Fitting a helical minibinder to a DNA helicase

A protein surface that mixes charged side chains, exposed backbone and hydrophobic groups poses an awkward chemical problem: a binder must displace water from it while compensating the polar groups that water once satisfied. The site considered here, on a DNA helicase from Burkholderiaceae, is such a surface.

The target sequence, possibly one domain of the helicase, is: MSQLPEYEVVCLDKGNPDLFYESRSMSTLAGQLAQVIQTEGPVSQAVVFKRVTRAWGLSRVGIRIEAHLSALVPRNFARTNDVGTTFYWPEHANPSTWEGVRVPGIDTEARRSIDEIALEELGNAAVYILAQHGGTSRDGLAKAVCRLLGVTRTTAEAGARISQALTHGRVPSVAVVVDGSVHLRK

The starting binder, 65 residues long, is: HESEEEIKKKIRDLDDALQGLREVYENTFGPRIKEGTLTEEDTIMFRKAYIDVQESYIDLQKALQ

Modelled complex:
Amino acid sequence: MSQLPEYEVVCLDKGNPDLFYESRSMSTLAGQLAQVIQTEGPVSQAVVFKRVTRAWGLSRVGIRIEAHLSALVPRNFARTNDVGTTFYWPEHANPSTWEGVRVPGIDTEARRSIDEIALEELGNAAVYILAQHGGTSRDGLAKAVCRLLGVTRTTAEAGARISQALTHGRVPSVAVVVDGSVHLRK
Amino acid sequence: HESEEEIKKKIRDLDDALQGLREVYENTFGPRIKEGTLTEEDTIMFRKAYIDVQESYIDLQKALQ
Repeated sequence: MSQLPEYEVVCLDKGNPDLFYESRSMSTLAGQLAQVIQTEGPVSQAVVFKRVTRAWGLSRVGIRIEAHLSALVPRNFARTNDVGTTFYWPEHANPSTWEGVRVPGIDTEARRSIDEIALEELGNAAVYILAQHGGTSRDGLAKAVCRLLGVTRTTAEAGARISQALTHGRVPSVAVVVDGSVHLRK
Repeated sequence: HESEEEIKKKIRDLDDALQGLREVYENTFGPRIKEGTLTEEDTIMFRKAYIDVQESYIDLQKALQ
């Protein structure tokens, strides 16, 4: 029985906070941004910046840090925009064809909120569940996706985001909604 | 002090927020007010920088209690 991979949180070397804005640190910061994207991608910009910022002894990503790190993200990573939220994709990952689904391991620090998971991954999780259990209601599917991915709150906002994922990317070509139930296409 | 390292982090966060607000004012908001060229985007950026200072200060207050 195949198992889904676990979401892994990157381990970054610590930086000196006094040097964070210095030009001599720019290549190190760019490398760390790349490390987060390659390890955790598809991953939101907020998460990428949080990981790097914390490695340098700062805990809050404000407008100054955001501007500094935005300028340093290497350009070789694909980007998708999810209603104003940028997601970065590992090198050579194609957002339109990527089929990955990552689950939480036993490490609670690897738990993601619904907004930290790309629409493409949410959609892939929905497809996976439909393949395992057959057709289900929208509400049942949303709860199953949250359970699979370790999202502890199936709020109205989480349900809405999962519903959005069902109409996004590759999902409409493999799944259909009929009378409030979601099914894989034959 | 058990939370001494945490207090130092909060002080650094506040210092960074203050520098961010200063930069936004000096580089954009102040000059554009004087020139009459201020945009809605400039106002939003200034407000965001100001909120960063407020939230960082609140976080520091909590850590000192």

All structures and binding effects described here are computational estimates, and only experiments could confirm them.

On the binder's first helix, R12 lies against target P17 and L58, D13 meets the target loop at S59 and R60, and D16 and E23 pair with target R64. On its second helix, D52 and E55 pair with target R60. Each round makes replacements in the reference, the best design so far, and is judged against it.

Round 1 makes K9R, at a lysine that only grazes target G57. The predicted consequence is strengthened binding, and the variant becomes the reference. The arginine lies along target R54, G57, L58 and S59. The added packing probably outweighs the cost of approaching the like charge of target R54.

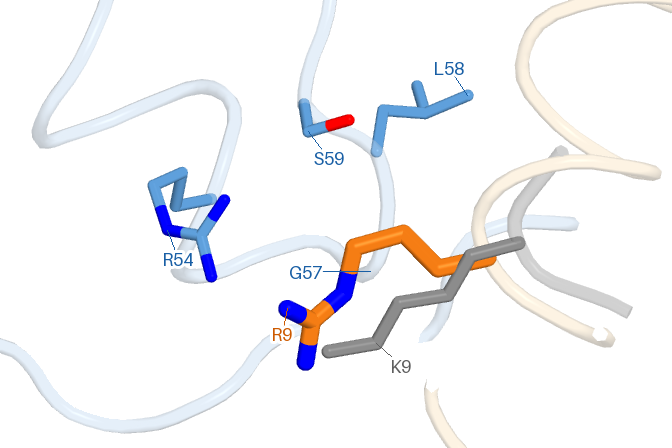
K9R beside target R54, G57, L58 and S59, with the old side chain gray, the new one orange and target residues blue. Only one of the repeated predictions is pictured each time, with dashes for its possible hydrogen bonds; the description keeps to bonds found in a majority of the models.

Round 2 makes R12Y+M45L. Binder R12 touches target P17 and hydrogen-bonds to the backbone of target G57, while M45 brushes target I63. The variant is a keeper, predicted to bind better, and both replacements carry forward. The tyrosine rests on target P17, D18 and L58 and hydrogen-bonds to D18, whereas the leucine remains marginal. This suggests that the tyrosine matters more, although the replacements are not tested separately.

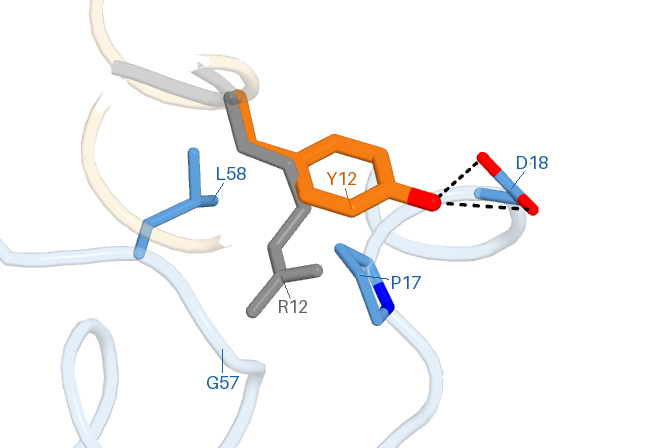
R12Y beside target P17, D18, G57 and L58.

Round 3 makes K10H+S56W, at residues that scarcely reach target S59 and R60, respectively. In this variant, predicted recognition of the target is far poorer than in the reference. No reliable bound arrangement emerges. Tryptophan may crowd the interface edge, but the slight original contacts do not explain the loss.

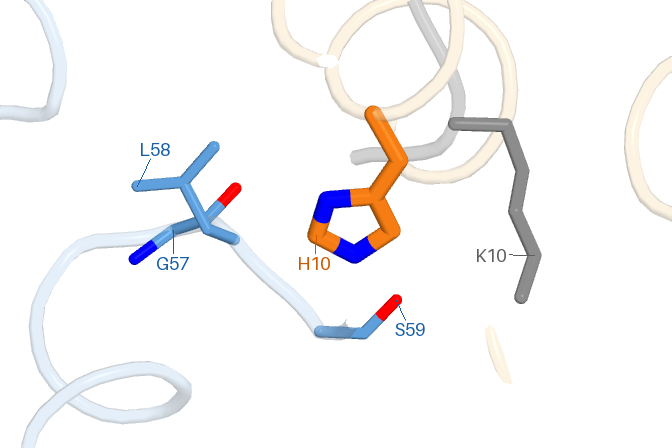
K10H overlaid on the reference pose, near target G57, L58 and S59.

Round 4 makes Y12H+S56G, changing the tyrosine that bonds to target D18 and the serine near target R60. Engineered into the reference, the pair greatly loosens modelled binding, and the binder's placement becomes uncertain. Histidine may fall short of the tyrosine's partner, and glycine may destabilize the second helix.

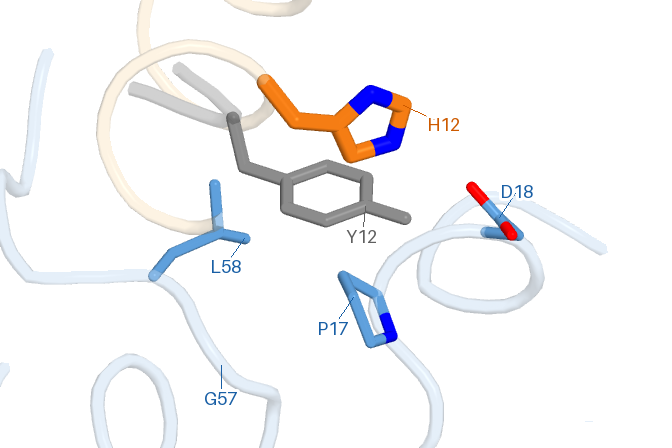
Y12H overlaid on the reference pose, near target P17, D18, G57 and L58.

Round 5 makes R9V+I33A. In the current reference, binder R9 touches target G57 and hydrogen-bonds to the backbone of target R54 and L58, while I33 has no lasting target contact. As for this pair, the binder is predicted to end up binding better, and both replacements enter the reference. The valine fits against target G57, L58 and S59, and binder K10 gains a hydrogen bond to that serine. Position 9 thus seems to benefit from close packing more than from positive charge, though I33A may also contribute.

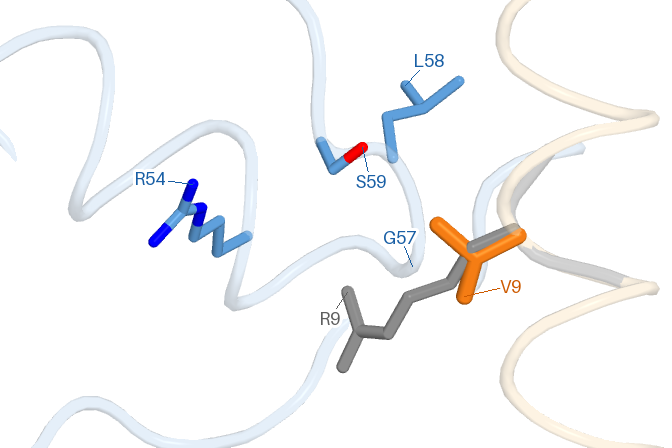
R9V beside target R54, G57, L58 and S59.

Round 6 makes D13S+E23P. Binder D13 hydrogen-bonds to the side chain of target S59 and the backbone of S59 and R60, and E23 forms a salt bridge with target R64. With these replacements, affinity is expected to decrease, so the reference stands. The serine keeps the bonds to target S59 but loses R60, and the proline gives up R64. New salt bridges elsewhere apparently cannot compensate, and proline may also distort the helix.

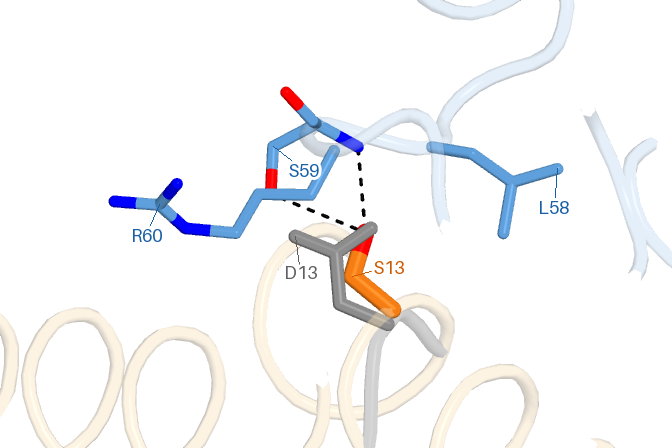
D13S beside target L58, S59 and R60.

Round 7 makes Y12W alone, at the tyrosine covering target P17, D18 and L58. The computed consequence is greatly weakened binding. Tryptophan shifts toward target Y21, L58 and I65, the hydrogen bond to target D18 disappears, and binder V9 and K10 lose loop contacts. The larger ring probably cannot occupy the tyrosine's place, so aromatic character alone appears insufficient.

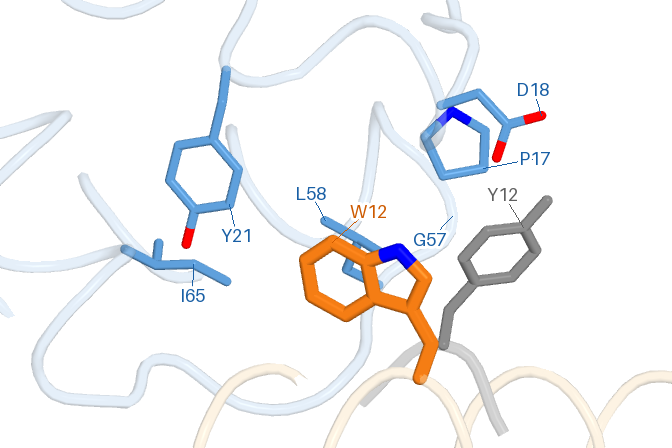
Y12W beside target P17, D18, Y21, G57, L58 and I65.

Round 8 makes D13P+K48G. The aspartate holds target S59 and R60, and the lysine leans on target I63. This variant is dropped, being predicted to bind far worse. The complex is too uncertain to yield contacts, but proline cannot reproduce the aspartate's hydrogen bonds, and both new residues tend to destabilize helices.

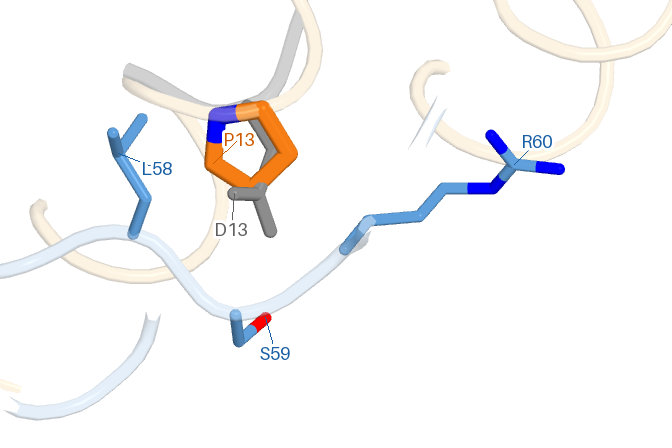
D13P overlaid on the reference pose, near target L58, S59 and R60.

Round 9 makes V24P+D52K. Binder V24 skims target I63, while D52 pairs with target R60, touches G62 and hydrogen-bonds to the backbone of I63. Modelled recognition is much poorer than in the reference, with no dependable docking geometry. Repulsion between the lysine and target R60 is a plausible cause, as is a proline kink in the first helix.

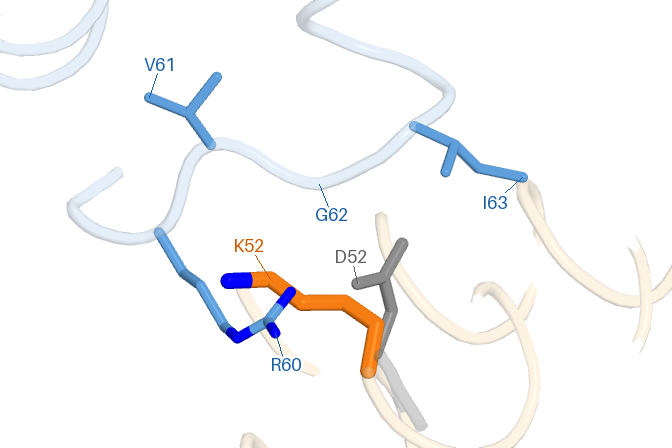
D52K overlaid on the reference pose, near target R60, V61, G62 and I63.

Round 10 makes K10H+D16G. Binder K10 bonds to target S59. Binder D16 nestles among target Y21, R64 and I65, with a hydrogen bond to the tyrosine and a salt bridge to the arginine. Built into the reference, these replacements sharply loosen predicted binding. The histidine makes no steady contact, and the glycine hardly reaches target R64. Lost polar bonds and a more flexible helix probably share the blame.

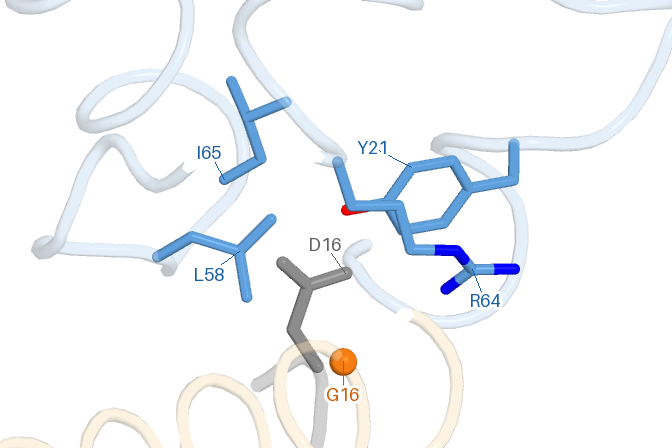
D16G beside target Y21, L58, R64 and I65.

Round 11 makes D13W alone, at the aspartate bonded to target S59 and R60. As for this replacement, the binder ends up with far worse predicted binding and cannot be placed with confidence. A bulky ring presumably neither fits against the loop nor accepts hydrogen bonds as a small carboxylate does.

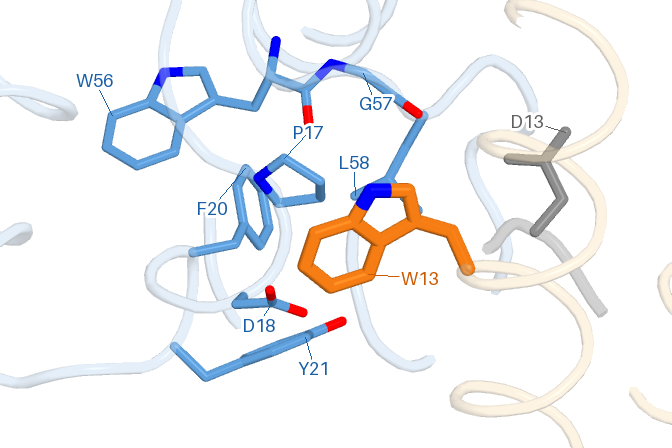
D13W overlaid on the reference pose, near target P17, D18, F20, Y21, W56, G57 and L58.

Round 12 makes V24A+D52N, changing the valine at the fringe of target I63 and the aspartate that links target R60 with the I63 backbone. In this event, affinity is expected to fall steeply. The asparagine still touches target R60 but loses the salt bridge and the backbone bond, and the alanine has no lasting contact. Because asparagine is close to aspartate in size, the missing charge is the likeliest cause, though V24A cannot be excluded.

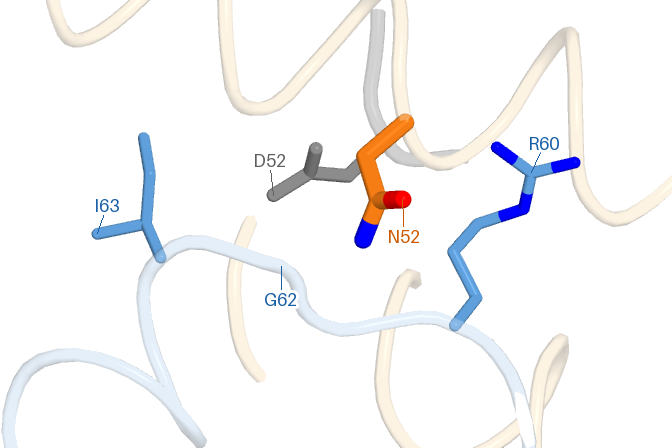
D52N beside target R60, G62 and I63.

Round 13 makes Y12Q+E26L. The tyrosine spans target P17, D18 and L58, while the glutamate has no regular partner on the target. The predicted consequence is weakened binding. Glutamine retains only target P17, and leucine stays out of the interface. A flexible amide seems a poor substitute for the phenol ring.

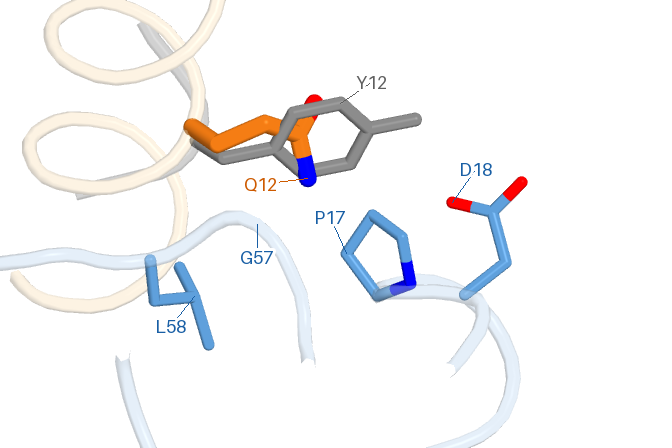
Y12Q beside target P17, D18, G57 and L58.

Round 14 makes D13T+D52Y, at aspartates that both contact target R60 and bond to the target backbone. The variant is discarded, with far worse computed binding and no trustworthy bound structure. Removing both carboxylates probably releases the loop from both helices, although their separate effects are unknown.

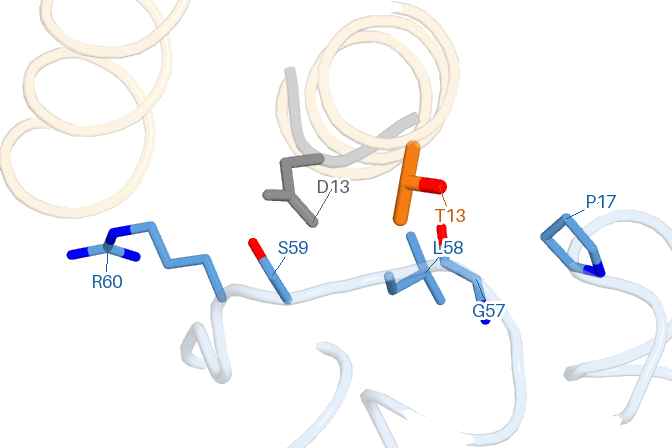
D13T overlaid on the reference pose, near target P17, G57, L58, S59 and R60.

Round 15 makes V9E+D16E. The valine lies on target G57, L58 and S59, and the aspartate engages target Y21, R64 and I65. In this variant, predicted recognition is far poorer than in the reference. Binder E16 preserves the aspartate's contacts, but E9 keeps only target G57. Lost packing at position 9 is the more visible explanation, though the longer side chain at 16 may also shift the binder.

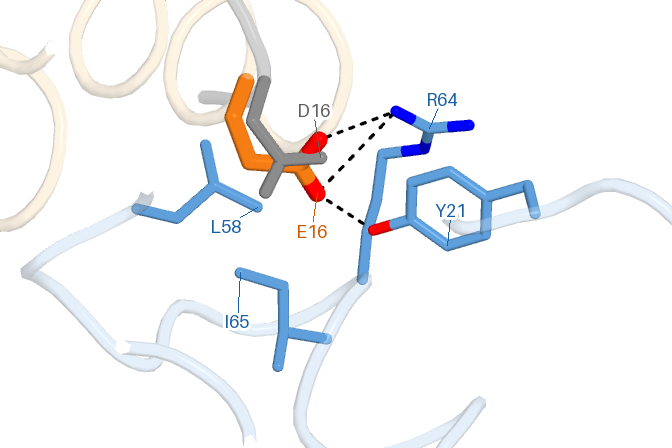
D16E beside target Y21, L58, R64 and I65.

Round 16 makes Y12F+E23D, at the residues that hydrogen-bond to target D18 and pair with target R64, respectively. Introduced into the reference, the pair greatly loosens modelled binding. Phenylalanine still covers target P17 and L58 but has no hydroxyl for D18, and the shorter acid loses its salt bridge. Either loss could account for the result, so even conservative replacements can remove a useful interaction.

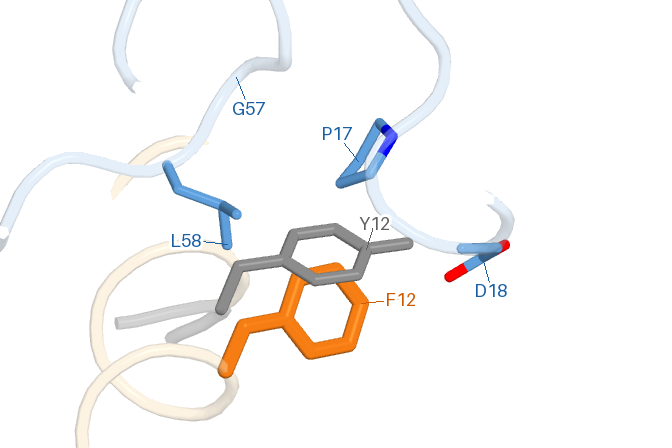
Y12F beside target P17, D18, G57 and L58.

The best design is the reference established in round 5. It differs from the start by K9V+R12Y+I33A+M45L and is predicted to bind far better, through a confidently modelled interface.

Its sequence is: HESEEEIKVKIYDLDDALQGLREVYENTFGPRAKEGTLTEEDTILFRKAYIDVQESYIDLQKALQ

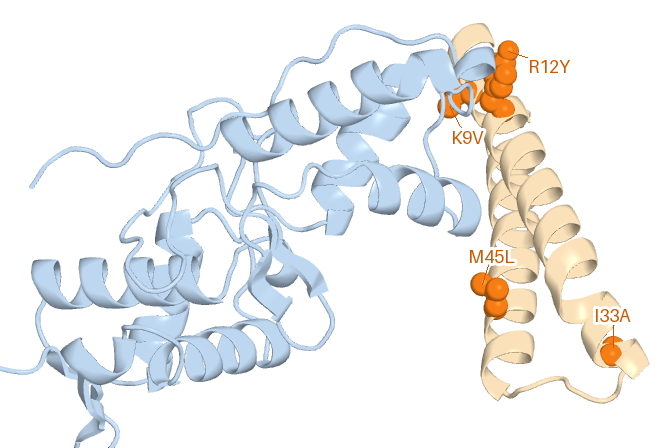
The whole final complex, with the target pale blue, the binder pale orange and side chains that differ from the start as orange spheres.

For this target, the predictions favor precisely placed acids. Binder D13 holds the target loop at S59 and R60, D16 engages target Y21 and R64, and D52 joins target R60 to the I63 backbone. Glutamates at binder positions 23 and 55 reach target R64 and R60, respectively. Beside these acids, the favored residues are tyrosine at 12, with its ring on target P17 and L58 and its hydroxyl available to D18, and a compact hydrophobic residue such as valine at 9. Binder K10 adds a hydrogen bond to target S59, while K48 and A49 cover target I63.

The predictions most directly disfavor tryptophan at binder positions 12 and 13. With less certainty, because the replacements come in pairs, they also argue against neutralizing, reversing or resizing the interface acids, removing the tyrosine hydroxyl, putting an acid at position 9, and introducing proline or glycine into either helix.